A minibinder against a CHRD domain-containing protein

The starting design is a minibinder of 63 residues: METIDIDDHFSGYSDSFRFELRRFLDENNIPFPARIDLGGLSSRKRRRLLRFLRRMERRFRRR

Its target is a CHRD domain-containing protein from Actinomycetota: MPAPPSTAWLLVGALLLAGCGSASSSSSGTSTASTQTTTGPGASTALGFEGVSLEQGPALAPASTTQTGSIDGIRCGATEQVAYHIHAHLAVFVNGTLRALPAGVGIPGSTAELTSKGPVAAGGQCYYWLHTHAPDGVIHVESPTQRIYTLGEFFDEWHQPLSANRVAGTSGKVTAILNGKPWGGDPRSIPLSPHAVIQLSVGAPAVPFQSVNWAQTQL

Predicted structure:
């Protein structure tokens, strides 16, 4: 005797649509990604532990990198090197929408831990001299050697492309702003100077410059 | 009343140290705007914080 048809479970497909529905996408992705940007002085967004606004929305690229030895003369050391210790800020907009700079760039093997102040990647296998600890756009320069490090070197540590028409996995015309002024040269050459504020827009619209209030940070 | 300015007192420490400190303060409900007010802590919290700082200094500053 054939078993009775399980036609009742064919209707469970509608429950999958309800379970897949707007609850997961609208509550977690939409409200945080579409309304939050890195903002300047006095902005009212969620702050990380260092007093910089946390970036909302999908990451520009995964943070995870494997150690590949020295990169551009930059070694990966067991401890952070603080003889030269400065901070810069990078924001990347793709077609007008902020894409987050993830925690743990430049820290191979790191895992960002969720905290009440957002994800934090405190350590991993080693630290390249240019790295991120939180998704707040801050590039930490912690190095034994004082020199001008560049945005291109940071992207090389990240294993992500940077050119006049590409930022990581996104292609389009790149408009760069350094400290409120247009940068007309190669974006790879943008200096990571103390408190530099670097903004890239890929495609259209290009986003007007948004400053960082360093005086209200712990950096 | 004794206070600690995080940026002045720990200026020679790495950012990983500063993140671990801020995380510890947050997890223990110790206020930390720009300064930590040691005199305003209960004896238990003050002892926990001082032990933590000693452990972290051994971990990070002896490089």
């Amino acid at each position: 005797m054939p078993a009775p048809p399980s036609t009742a479970w064919l209707l469970v497909g509608a429950l999958l649509l309800a379970g897949c529905g707007s609850a997961s996408s609208s509550s977690s992705g939409t409200s945080t990604a579409s309304t939050q940007t890195t903002t300047g002085p006095g902005a009212s967004t969620a702050l990380g532990f260092e007093g910089v606004s946390l970036e909302q929305g999908p990451a520009l690229a995964p943070a995870s990198t494997t150690q590949t030895g020295s990169i551009d003369g930059i070694r990966c050391g067991a401890t952070e090197q603080v003889a030269y210790h400065i901070h810069a800020h990078l924001a990347v907009f793709v077609n007008g929408t902020l894409r987050a700079l993830p925690a743990g760039v430049g820290i191979p093997g790191s895992t960002a831990e969720l905290t009440s102040k957002g994800p934090v990647a405190a350590g991993g296998q080693c630290y390249y001299w240019l790295h991120t600890h939180a998704p707040d756009g801050v590039i930490h320069v912690e190095s034994p050697t004082q020199r001008i490090y560049t945005l291109g070197e940071f992207f090389d540590e990240w294993h992500q492309p940077l050119s006049a028409n590409r930022v990581a996995g996104t292609s389009g015309k790149v408009t760069a702003i350094l400290n409120g002024k247009p940068w007309g040269g190669d974006p790879r050459s943008i200096p990571l100077s103390p408190h530099a504020v670097i903004q890239l827009s890929v495609g259209a619209p290009a986003v007007p410059f948004q400053s960082v209030n360093w005086a209200q940070t712990q950096l | 009343m004794e206070t600690i300015d995080i940026d002045d007192h720990f200026s020679g420490y790495s950012d990983s140290f500063r993140f671990e400190l801020r995380r510890f303060l947050d997890e223990n409900n110790i206020p930390f705007p720009a300064r930590i007010d040691l005199g305003g802590l209960s004896s238990r919290k003050r002892r926990r914080l001082l032990r933590f700082l000693r452990r972290m200094e051994r971990r990070f500053r002896r490089r």

All structures here are modeled, and the effects on binding are estimates that no experiment has tested.

The binder rests on its first helix. At one end, D15 hydrogen-bonds to the target's strand histidines H85, H87 and H140, despite the nearby negative charges of target E50 and E142. Beside it, S14 and S16 hydrogen-bond to target E80. Farther along, F19, R22, R23 and D26 gather around F49 in a target loop. Each step modifies the incumbent, the best design so far.

D7->N, S14->Y and F19->Y on the binder send predicted binding far below the incumbent's. No reliable pose emerges. Tyrosine may be too large to reproduce the S14 hydrogen bond to target E80, or its hydroxyl may crowd the site where F19 meets target V120, H133 and A134.

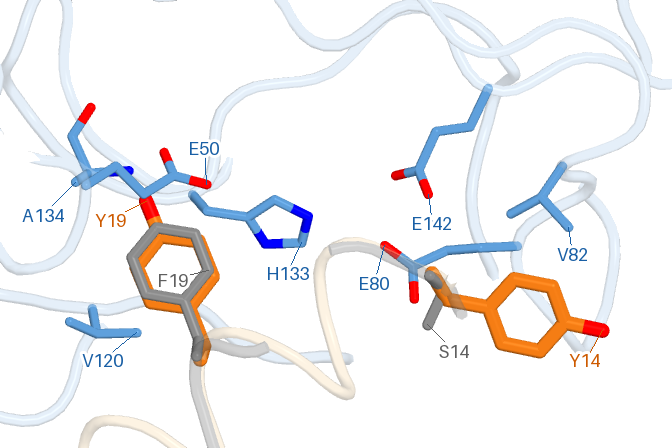
F19->Y and S14->Y are overlaid on the earlier pose, with old side chains gray, new ones orange and target residues, including E80, V120 and H133, blue. These views use one predicted model apiece and draw its polar contacts as dashes; a bond that most other predictions lack is treated as absent in the text.

Following D7->L, D15->P, E20->H and R23->G, the modeled complex shows severely impaired binding. Its geometry is uncertain, but proline cannot make aspartate's hydrogen bonds to the histidines, and glycine cannot keep the R23 salt bridge to target E113.

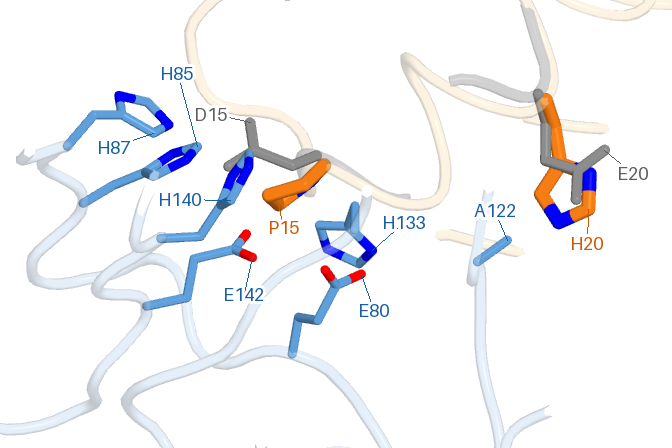
D15->P and E20->H are overlaid on the earlier pose near target H85, H87, A122 and H140.

D7->N, S16->R, F19->N and R22->I are predicted to reduce affinity sharply. The binder finds no dependable position. A long arginine probably fits poorly where serine bonded to target E80 and Y127, while asparagine offers little of phenylalanine's nonpolar surface.

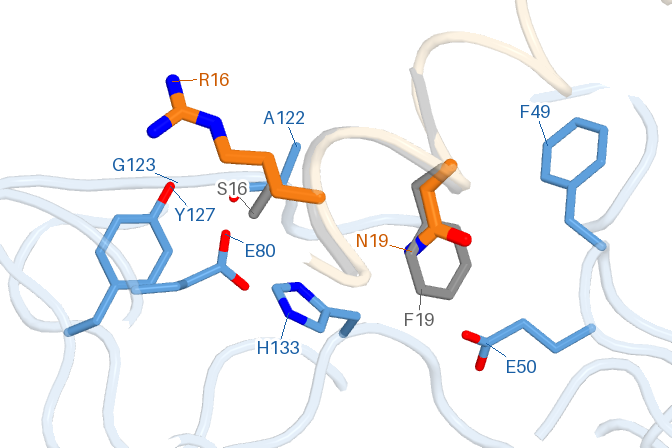
F19->N and S16->R are overlaid on the earlier pose beside target F49, E80 and Y127.

Against the target, F32->H makes for a worse predicted binder. This loop phenylalanine lies against target F49, and with histidine the docking becomes uncertain. The smaller, more polar ring is presumably a poorer partner for that aromatic surface.

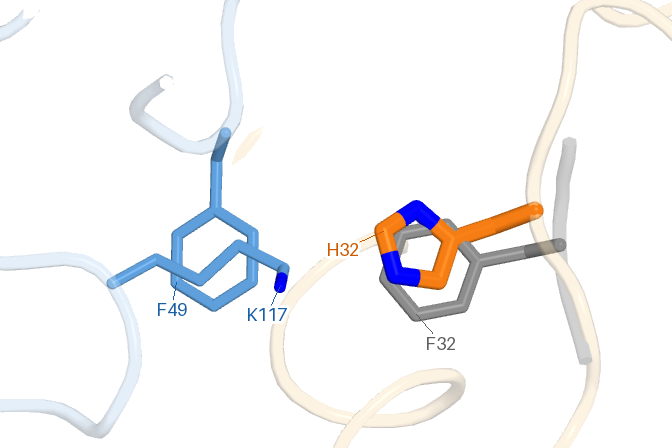
F32->H appears with target F49 and K117.

With S16->H, R18->N, F19->M and R63->F, computed binding falls far below the incumbent's. The new contacts cannot be assigned. Histidine may overfill the polar site of S16, although the packing of F19, and of the terminal R63 against target T79, is also at stake.

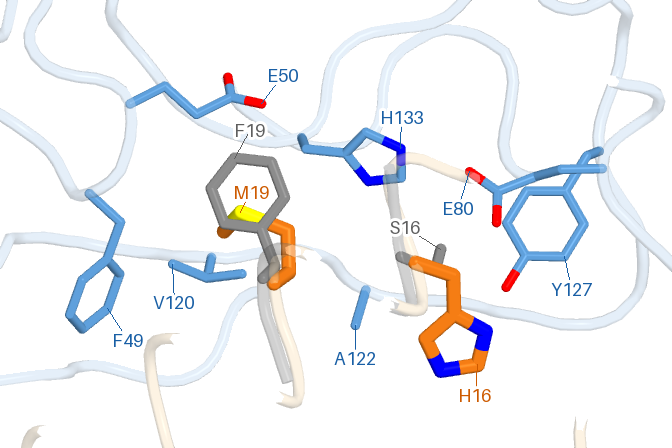
F19->M and S16->H are overlaid on the earlier pose near target F49, E80, V120 and Y127.

After D15->Y, R22->H and R23->L, the complex shows greatly weakened predicted binding. No trustworthy pose remains. A bulky ring in place of the carboxylate among the target histidines is a plausible cause, though the arginines that bonded to target Q218 and E113 also disappear.

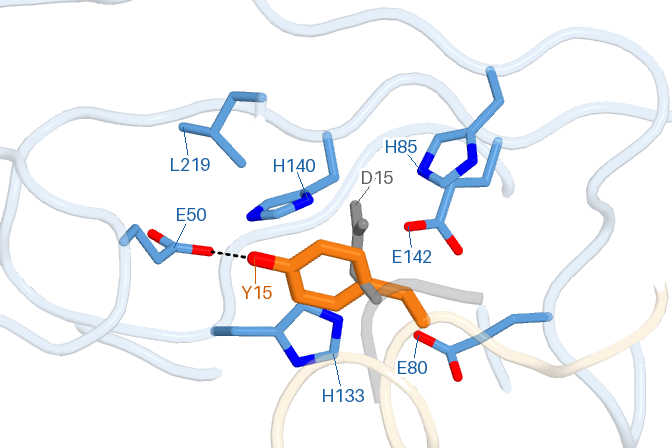
D15->Y is shown among target H85, H133, H140 and E142.

D7->S, R18->L, F19->N and E20->W are expected to reduce affinity relative to the incumbent. In a shifted pose, N19 hydrogen-bonds to target E50 but gives up phenylalanine's broad packing. S7 settles against target Q218, L18 has no lasting contact, and W20 only grazes target A122. The new hydrogen bond seems poor compensation for the lost nonpolar surface.

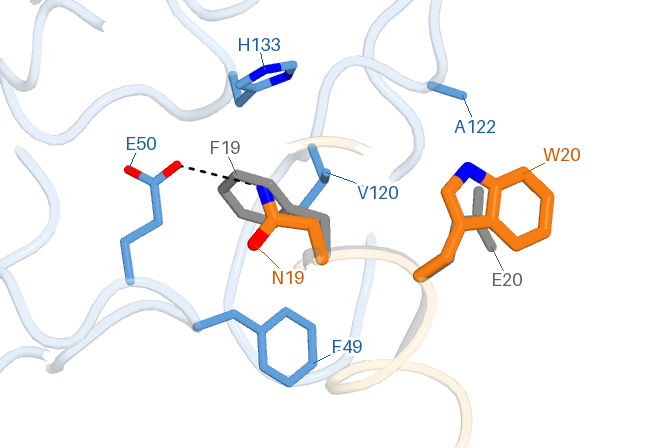
F19->N and E20->W appear near target F49, E50 and A122, with the old binder overlaid on the new pose.

D7->P, D15->G, R22->Q and R23->I make for a much worse binder in the model. Its placement is unresolved. Glycine leaves the target histidines without a side-chain partner and may loosen the helix, but its effect cannot be separated from the others.

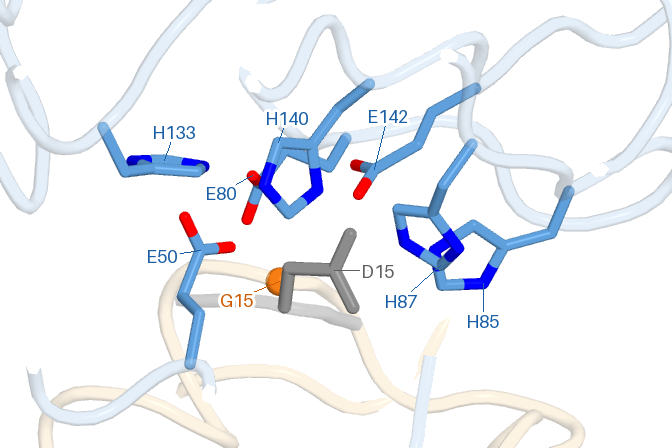
D15->G is shown with target H85, H87 and H140.

I6->L, E20->R and R23->I bring predicted binding up, and all three enter the incumbent. The pose shifts, and I23 gives up the salt bridge to target E113 while adding target V120 to its packing against F49 and T115. R20 rests on target A122, which glutamate only brushed, and L6 stays off the interface. A branched hydrocarbon plausibly suits this largely nonpolar patch, though no replacement is tested alone.

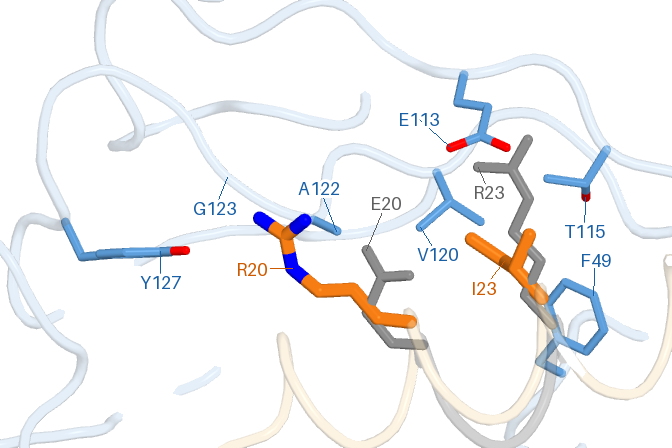
R23->I and E20->R appear with target F49, E113, T115, V120 and A122.

Following S14->P, R20->K, R22->L and F32->Y, the complex shows poorer predicted binding. P14 touches target E80 and V82 but lacks the hydroxyl that bonded to E80. K20 and L22 retain their predecessors' packing, while Y32 loses an already faint contact with target F49. The missing hydrogen bond may contribute to the decline.

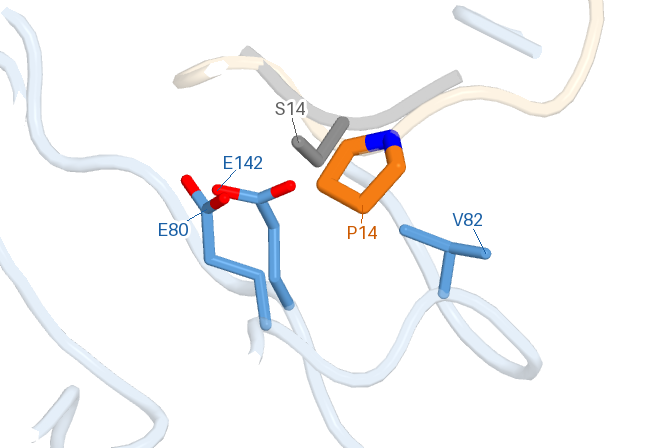
S14->P is shown beside target E80, V82 and E142.

R22->L alone is predicted to reduce affinity. Leucine still lies against target F49, but the binder shifts and R18 loses its hydrogen bond to the backbone of target Q218. Arginine's long, polar-tipped side chain may help maintain a pose that serves its neighbor.

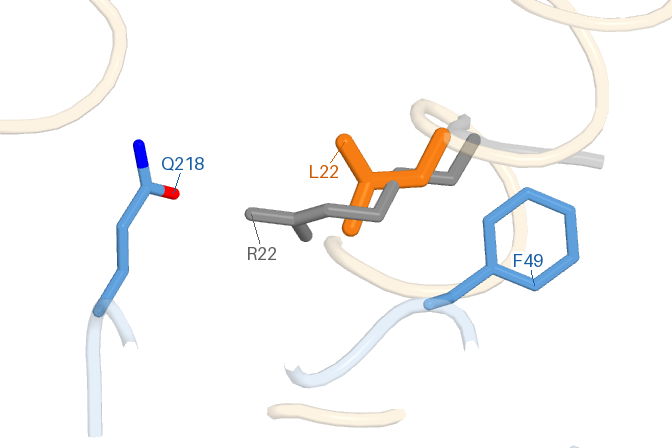
R22->L appears with target F49 and Q218.

F19->I, A34->K, E57->I and R63->Q make for a better predicted binder, which becomes the incumbent. I19 keeps only the contacts with target E50 and H133, yet in the adjusted pose D15 gains packing against target H87, and Q63 reaches target T79. Neither K34, in a loop, nor I57, in the second helix, steadily touches the target. A smaller hydrophobic residue at 19 may let the aspartate seat more closely, although the gain belongs to the group.

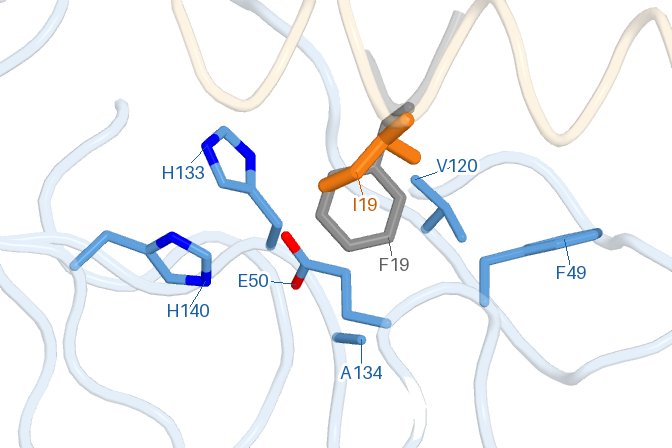
F19->I is shown among target F49, E50, V120 and H133.

With D7->E, S14->N, I19->T and K34->R, computed binding goes down. N14 touches target E80 without hydrogen-bonding to it, and the smaller, more polar T19 merely skims target E50 and V120. D15 also loses its packing against target H87. These losses seem more telling than E7, which still meets target Q218, or R34, which just brushes it.

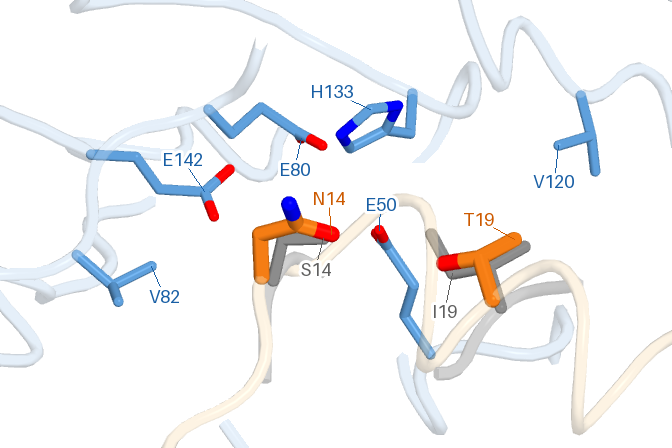
S14->N and I19->T appear with target E50, E80, V120 and H133.

After D7->T, D15->N, R18->L and Q63->S, the modeled complex shows badly impaired binding. No pose is credible. Asparagine nearly matches aspartate in size, which hints that the histidines favor a carboxylate, but the side chains contacting target Q218 and T79 change too.

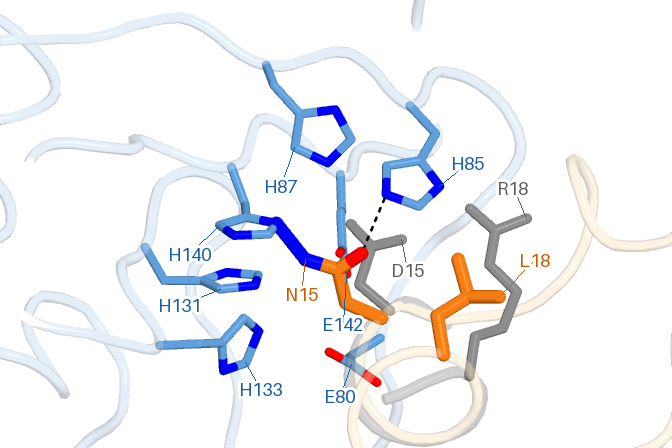
D15->N and R18->L are shown with target H85, H87, H140 and E142.

P33->G is predicted to enhance affinity, and it is carried forward. Neither residue makes steady contact with the target, so contacts do not explain the gain. The pose shifts, perhaps because glycine frees a loop that proline constrained.

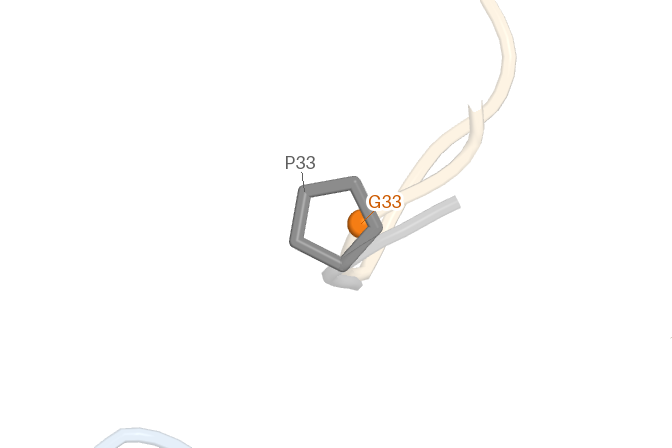
P33->G is shown with no target residue close enough to draw.

D7->I, D15->K, R20->Y and R22->F make for a far worse predicted binder. K15 touches target H140 but makes none of aspartate's hydrogen bonds. Y20 loses the bond to the backbone of target A122, and F22 loses that to target Q218 while spreading over target F49, T115 and K117. I7 makes no steady contact. Added packing apparently cannot replace the polar network, even with a positive charge introduced in an acidic neighborhood.

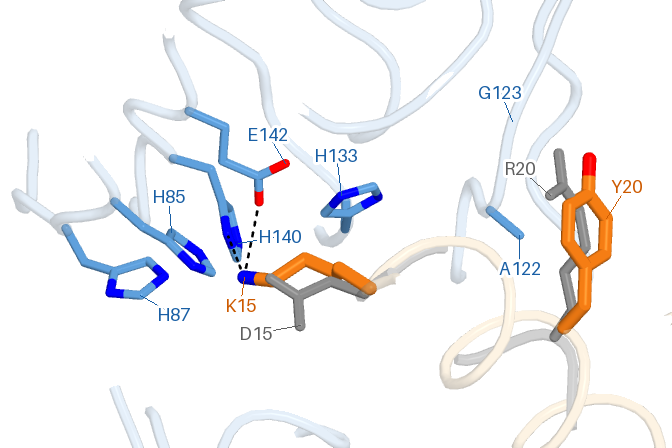
D15->K and R20->Y appear near target H85, H87, A122 and H140, with the old binder overlaid on the new pose.

The best design carries I6->L, F19->I, E20->R, R23->I, P33->G, A34->K, E57->I and R63->Q, and is predicted to bind far better than the start. Its sequence is: METIDLDDHFSGYSDSFRIRLRIFLDENNIPFGKRIDLGGLSSRKRRRLLRFLRRMIRRFRRQ

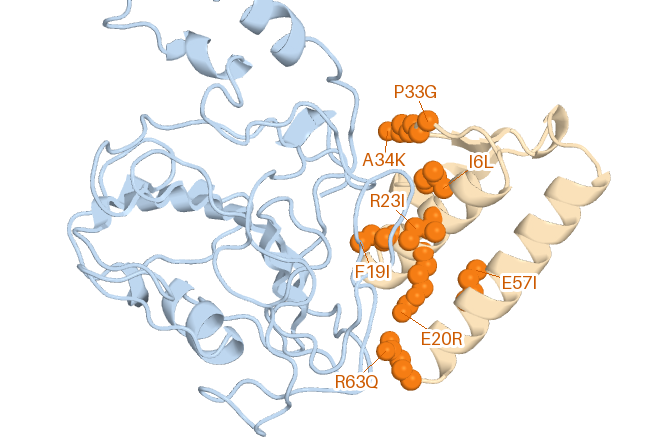
The final complex has the target in pale blue and the binder in pale orange, with side chains that differ from the start as orange spheres.

The predictions favor a helix that presents aspartate at binder position 15 to target H85, H87 and H140, flanked by serines that hydrogen-bond to target E80. Every step replacing one of these three fares worse, though always alongside other changes. Farther along, the favored design uses compact hydrophobic side chains, with I19 against target E50 and H133, and I23 against target F49, T115 and V120. Arginines at 18, 20 and 22 supply hydrogen bonds to target Q218 and A122, while D26 and Q63 bond to target S116 and T79. In the binder's loop, the models prefer phenylalanine at 32, against target F49, followed by glycine. They disfavor leucine at 22 and histidine at 32 and, on the weaker evidence of combined replacements, bulk at 16, polar side chains at 19 and any loss of the carboxylate at 15.